# Fitting a nanobody to a COQ10 START domain protein

How does a binder cover a greasy surface that is bordered by charges and exposed backbone? That is the problem posed by this site on the coenzyme Q-binding protein COQ10 START domain-containing protein from Pseudonocardiaceae. A helix offers nonpolar side chains, while nearby strands and loops add polar groups that need partners if they are shut away from water.

Target sequence: MRSTQLWAVVPWVAPDVAFGRLVDATVFPALSEEIRSIDEARPPAPGVPRHTEWAVAFRRGVLRWTQWENIDHVRRAAVFGQVDGDFAEFGGAWRVQPEDEGCRVVFEVTYDFGIESLASAMDPIAERLLLRVAGDILRGVFGPETELRVDRDHHTTIAEVG

Starting nanobody (VHH): QVQLVESGGGLVQAGGSLRLSCAASGITISNYYMGWYRQAPGKERELVAGIIETLDFIYYADSVKGRFTISRDNAKNTVYLQMNSLKPEDTAVYYCAAIHLINRDLKYWGQGTQVTVSS

Predicted complex (target, then binder):
Amino acid sequence: MRSTQLWAVVPWVAPDVAFGRLVDATVFPALSEEIRSIDEARPPAPGVPRHTEWAVAFRRGVLRWTQWENIDHVRRAAVFGQVDGDFAEFGGAWRVQPEDEGCRVVFEVTYDFGIESLASAMDPIAERLLLRVAGDILRGVFGPETELRVDRDHHTTIAEVG
Amino acid sequence: QVQLVESGGGLVQAGGSLRLSCAASGITISNYYMGWYRQAPGKERELVAGIIETLDFIYYADSVKGRFTISRDNAKNTVYLQMNSLKPEDTAVYYCAAIHLINRDLKYWGQGTQVTVSS
């Protein structure tokens, strides 16, 4: 199982405004070529989280999964996890935290394909894909010049521009 | 009943070639991760090559990259390992493995086939 984070500091946008741009995942396919589709499978209801069905390019194939999504407007967190799909484990969150004159937007994800002998080969490819998708979303939502940072296994580096 | 049956092993001189086959029954290989593993005497089992069809993903260990080729024939429900430019260090028992892509608890191993590369 692997965990990683991607974040950006968005100095010109209020936290509630920034979070409002991230709560509807069905707009994300327009922002990233890697996302083939995101479709609503089940709308949110009291006590019942929203479900979305994702299809994302992976190499020459497609990763597919259904995820639940819980939106916490008070804490500015959009938490998600896999209901069913191509991962053995998958989950994470979008979080928005006040910072200076704006906010910090954090994408965090944990994943596992469940094929132990392939982990050293597959996990880096999946990480690069997930960070590229998250980076495309952040730049699509906050502008192409948004500076991205990555924390891989307890180390922060400047994210590769996609 | 699921079975994976390896064949094509044997004795070959260094620089030679062999083609291993893994014939599967009781599963449809396109729904599985299919991998070739090997275990030499006194060593841990290691992944040699693996394939996930739905992702178009193929892996090779560094020690065999450029010399070995994994392939599949879905009509025959068979996975192959073409081994070229064989070296004495390739000597091992070679195993085929299958792991179901939806339920990772469904794992199957073949009985293995011996490959011996003489110098």

All structures here are computed models of the two proteins together, and the binding outcomes are predicted from them rather than measured. Numbering runs sequentially along each chain, without an antibody scheme.

At the start, binder Tyr33, Leu47, Ile52, Phe57 and Tyr59 gather around target Leu118 on the helix. The binder's CDR2 loop also meets a strand edge, and CDR3 reaches the target's loops. Each mutant makes one substitution in the running best nanobody.

## CDR3 and the target's loops

Q: The first mutant changes isoleucine 99 to valine in CDR3, where the isoleucine only grazes target Ile115. Is it predicted to bind worse than the starting design?

A: No, they are comparable, and the starting design remains the running best. Val99 has no stable contact with the target, and binder Leu47 loses touch with target Leu118. The deleted methyl group probably contributes little.

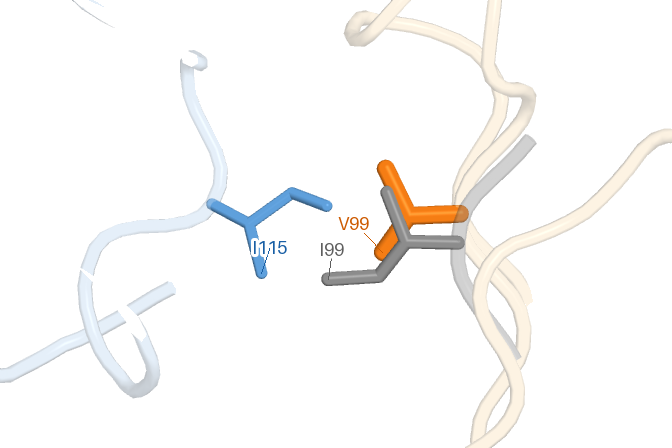
Isoleucine 99 to valine near target Ile115, with the old side chain gray, the new one orange and target residues blue. These views use one predicted model apiece and draw its polar contacts as dashes; the text follows the consensus of the predictions, so the two can differ.

Q: Binder Arg104 hydrogen-bonds to the backbone of target Asp86 and Phe113 and rests against Gly114. What is the predicted binding outcome of changing arginine 104 to lysine?

A: An improvement, and Lys104 is carried forward. It keeps those contacts and adds target Ile115. Binder Thr54 also gains a backbone hydrogen bond with target Val62, and binder Ile102 meets target Gly85. Lysine's compact charged tip may fit between these loops more easily than arginine's broad guanidinium group.

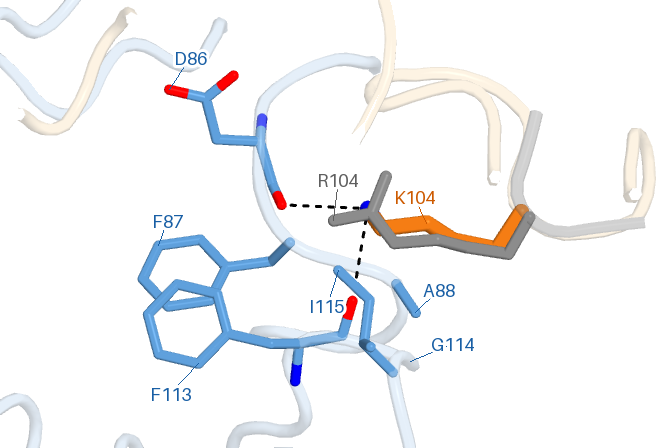
Arginine 104 to lysine, with target Asp86, Ala88, Phe113, Gly114 and Ile115.

## CDR1, CDR2 and the helical face

Q: Binder Ile58 in CDR2 makes no lasting target contact. Does changing isoleucine 58 to aspartate leave predicted binding increased, decreased or unchanged?

A: Essentially unchanged, so Ile58 stays. Aspartate does not engage the target either, which probably explains why such different chemistry is tolerated.

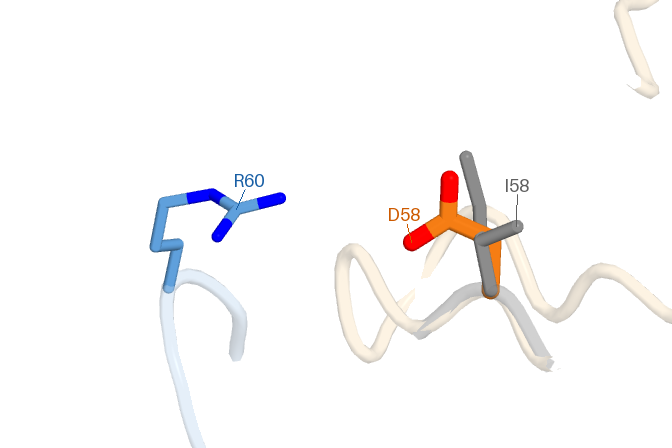
Isoleucine 58 to aspartate, with target Arg60.

Q: Binder Tyr33 in CDR1 lies against target Ile115 and Leu118. Does changing tyrosine 33 to glutamate raise predicted binding?

A: It doesn't; it lowers it sharply, and Tyr33 stays. The mutant cannot be placed reliably on the target. A likely reason is that glutamate removes a broad ring and brings a water-loving charge next to two hydrocarbon side chains.

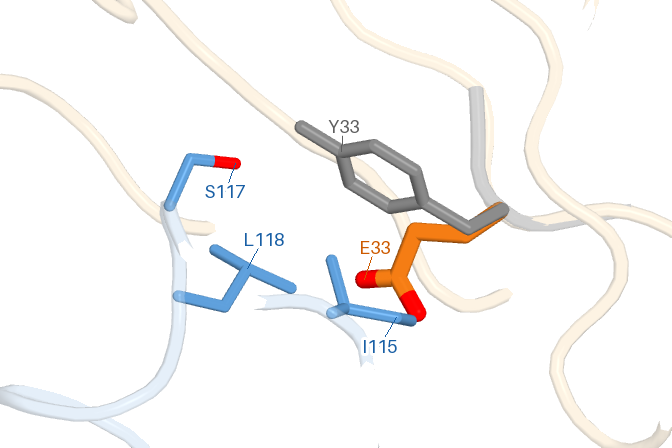
Tyrosine 33 to glutamate, laid onto the earlier design's pose, with target Ile115, Ser117 and Leu118.

Q: Binder Phe57 in CDR2 presses against target Leu118 and Met122. How does changing phenylalanine 57 to valine affect modelled affinity?

A: Modelled affinity decreases greatly, and the running best stands. No trustworthy bound arrangement emerges. Valine is still nonpolar, but it is probably too short to cover the helix as the ring does.

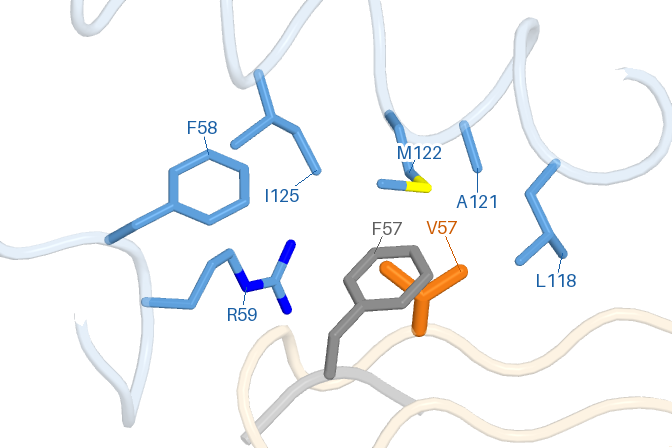
Phenylalanine 57 to valine, with target Arg59, Leu118, Met122 and Ile125.

Q: Another mutant changes phenylalanine 57 to tyrosine, altering the same ring beside target Leu118 and Met122. Is it a predicted improvement over the running best?

A: No, it is a large step backward, and Phe57 stays. Again the complex is too uncertain for contacts to be read. The only addition is a hydroxyl, which may lack room or a hydrogen-bond partner. Together with valine, this suggests a position sensitive to both shape and polarity.

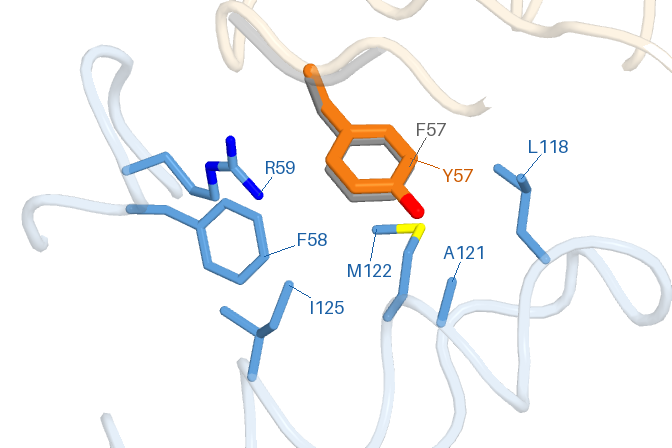
Phenylalanine 57 to tyrosine, laid onto the earlier design's pose, with target Arg59, Leu118, Met122 and Ile125.

Q: Changing tyrosine 33 to phenylalanine removes the hydroxyl from the ring that covers target Ile115 and Leu118. Is this mutant expected to bind worse than the running best?

A: Yes, worse, so Tyr33 remains. Phe33 touches the same residues, but CDR2's contacts change. Binder Ile52 and Leu55 reach target Phe113, Ile52 leaves target Met122, and binder Thr54 loses its backbone bond with target Val62. The cost may come from this rearrangement more than from the hydroxyl itself.

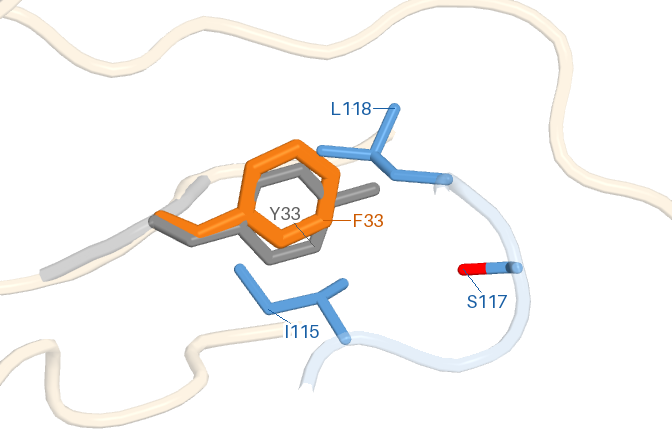
Tyrosine 33 to phenylalanine, with target Ile115, Ser117 and Leu118.

## The acidic loop and the strand edge

Q: Binder Leu101 in CDR3 just brushes target Gly85 and Asp86. What is the computed binding outcome of changing leucine 101 to arginine?

A: No meaningful shift, and Leu101 is kept. Arg101 lies against target Asp86 and forms a salt bridge with it, while binder Lys104 trades target Ile115 for Ala88. A charge pair at the rim may gain little because water already solvates both partners well.

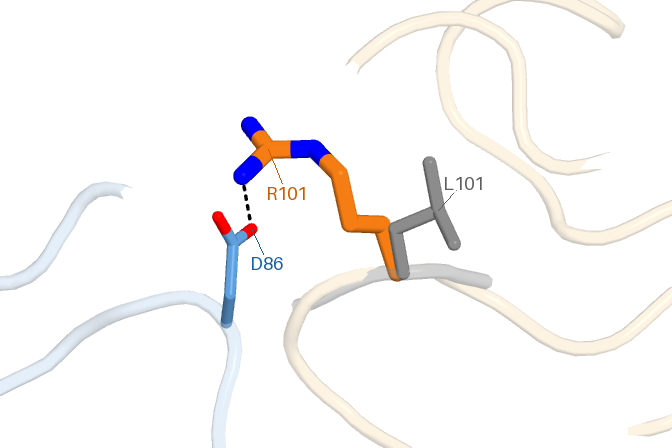
Leucine 101 to arginine, with target Asp86.

Q: Binder Leu55 in CDR2 nestles against target Phe58 and Leu63, both in strands. With leucine 55 to isoleucine, is predicted binding increased, decreased or unchanged?

A: Decreased, so Leu55 stays. Ile55 touches the same pair, while binder Ile102 loses contact with target Gly85. The local contacts do not explain the drop, though branching closer to the backbone may fit less comfortably here.

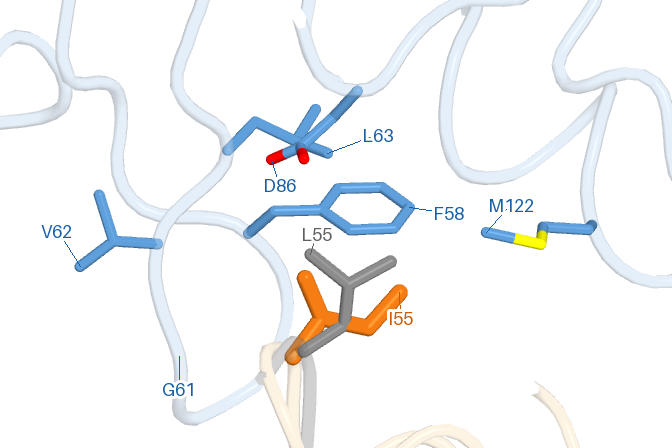
Leucine 55 to isoleucine, with target Phe58, Gly61, Val62 and Leu63.

Q: Binder Ile102 in CDR3 leans on target Gly85. Does changing isoleucine 102 to glycine raise predicted binding?

A: It does, and Gly102 joins Lys104 in the running best. Glycine only skims target Gly85, so added contact cannot account for the gain. Removing bulk or freeing the backbone may let CDR3 settle with less strain.

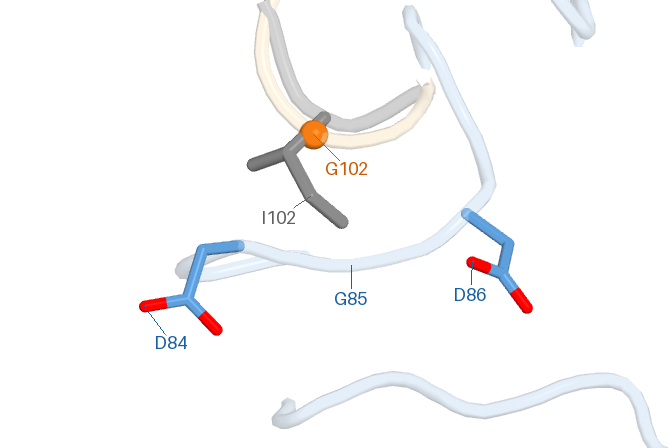
Isoleucine 102 to glycine, with target Asp84, Gly85 and Asp86.

Q: Binder Leu55 still sits against target Phe58 and Leu63. What does changing leucine 55 to asparagine do to expected affinity?

A: Expected affinity falls steeply, and Leu55 is retained. The modelled binder finds no dependable position. Asparagine is close to leucine in size, so its polar amide is probably the mismatch with these nonpolar neighbours.

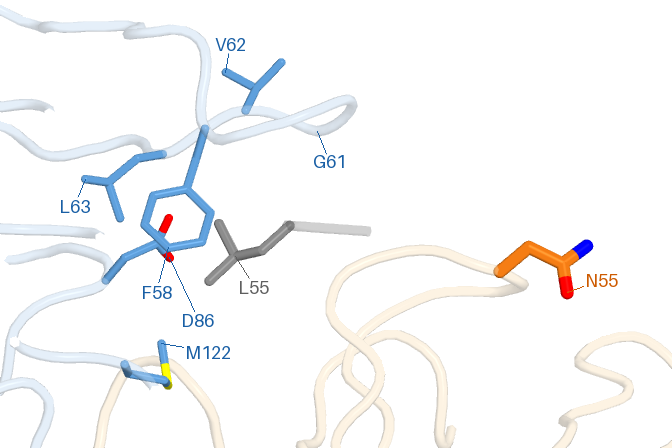
Leucine 55 to asparagine, laid onto the earlier design's pose, with target Phe58, Gly61, Val62 and Leu63.

Q: Binder Asp56 in CDR2 contacts target Arg60 and forms a salt bridge with it. Is aspartate 56 to glycine a predicted improvement over the running best?

A: Yes, an improvement, and Gly56 is carried forward. The salt bridge disappears, leaving faint contact with target Arg59, Arg60 and Gly61, but binder Leu55 gains a backbone hydrogen bond with target Gly61. Glycine allows backbone angles that other residues resist, which may align CDR2 with the strand edge well enough to outweigh the lost charge pair.

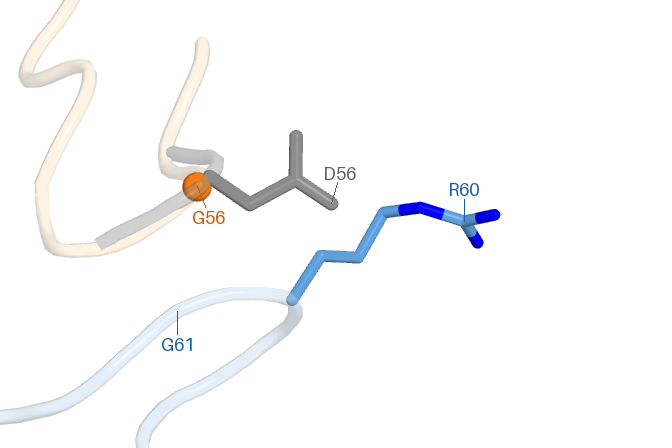
Aspartate 56 to glycine, with target Arg60 and Gly61.

Q: Binder Leu55 now bonds to the backbone of target Gly61 as well as touching Phe58 and Leu63. In this setting, is the leucine 55 to isoleucine mutant predicted to bind worse than the running best?

A: Yes, far worse, and Leu55 stays. Ile55 keeps all these interactions, so they do not explain the loss. As before, the position of the branch may strain the fit.

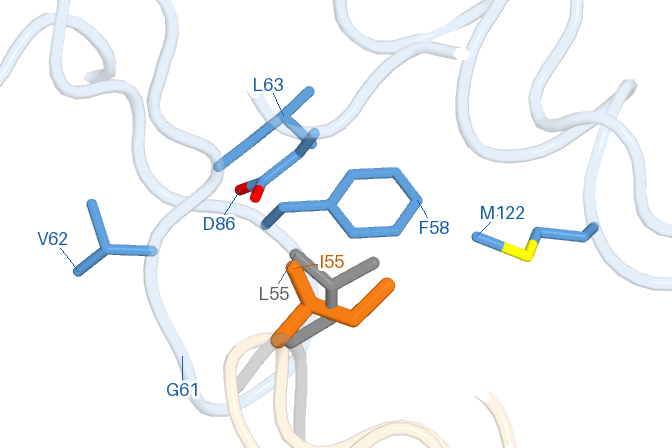
Leucine 55 to isoleucine, with target Phe58, Gly61, Val62 and Leu63.

Q: Starting from those same contacts with target Phe58, Gly61 and Leu63, what is the predicted binding outcome of changing leucine 55 to tryptophan?

A: A reduction, so the running best holds. Trp55 retains target Phe58 and Leu63 and reaches Arg59, Asp86, Phe113 and Met122. It hydrogen-bonds to the backbone of target Arg60 and Val62 instead of Gly61, and binder Thr54 loses its bond with Val62. The large ring seems to gain contact at the expense of backbone pairing.

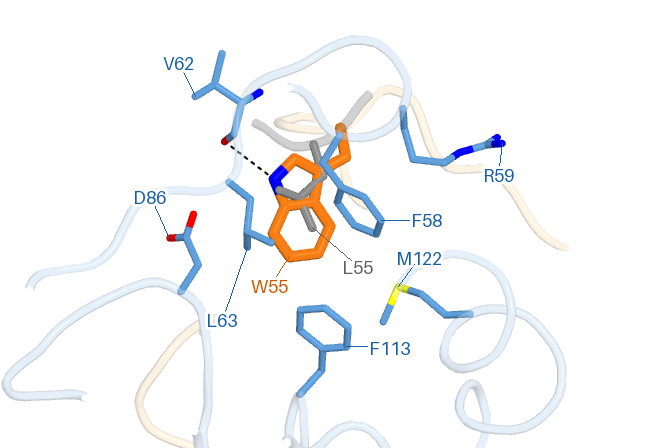
Leucine 55 to tryptophan, with target Phe58, Arg59, Val62, Leu63, Asp86, Phe113 and Met122.

## CDR1 beside the helix

Q: With both glycines in place, binder Tyr33 still covers target Ile115 and Leu118. Does tyrosine 33 to phenylalanine leave predicted binding increased, decreased or unchanged?

A: About unchanged, and Tyr33 is kept. Phe33 covers the same residues. Since this substitution was unfavorable earlier, the hydroxyl's value appears to depend on the rest of the binder.

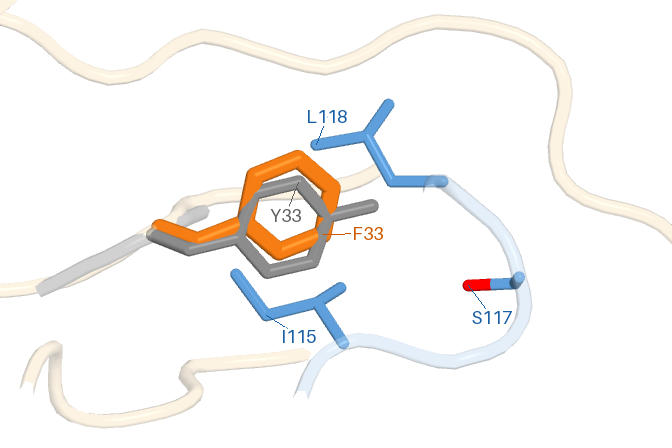
Tyrosine 33 to phenylalanine, with target Ile115, Ser117 and Leu118.

## The whole interface

The overall best design combines arginine 104 to lysine, isoleucine 102 to glycine and aspartate 56 to glycine. It is predicted to bind far better than the start, and its interface is modelled with confidence.

Final sequence: QVQLVESGGGLVQAGGSLRLSCAASGITISNYYMGWYRQAPGKERELVAGIIETLGFIYYADSVKGRFTISRDNAKNTVYLQMNSLKPEDTAVYYCAAIHLGNKDLKYWGQGTQVTVSS

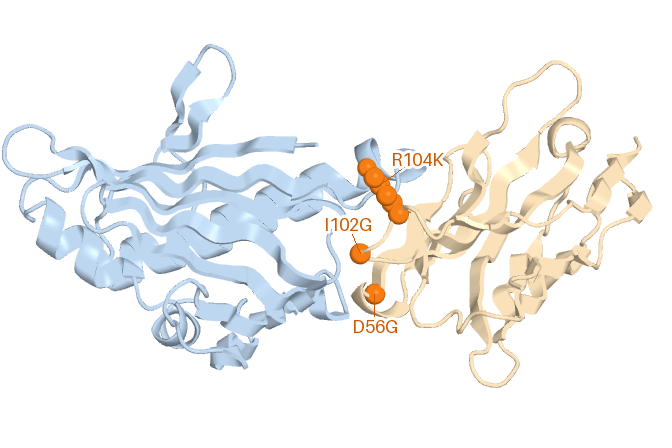
The final complex, with the target pale blue, the binder pale orange and side chains that differ from the start as orange spheres.

Over the target's helix, the predictions favor aromatic cover. Binder position 57 prefers phenylalanine, which in the final model meets target Arg59, Leu118, Met122 and Ile125. Position 33 suits a ring against target Ile115 and Leu118, with tyrosine the safer choice. Binder Tyr37, Leu47, Ile52 and Tyr59 also touch the helix, though no mutant tests them.

At the strand edge, they favor leucine at binder position 55 and glycine at 56, with the backbones of Thr54 and Leu55 paired to target Val62 and Gly61. In CDR3 they favor glycine at 102 and lysine at 104, which ends up against target Ala88 and Gly114 without its earlier hydrogen bonds.

The predictions argue against glutamate at 33, a smaller or hydroxyl-bearing side chain at 57, and a polar, beta-branched or oversized one at 55. On this target, they favor a close nonpolar fit and paired backbones over extra contacts or salt bridges at the rim.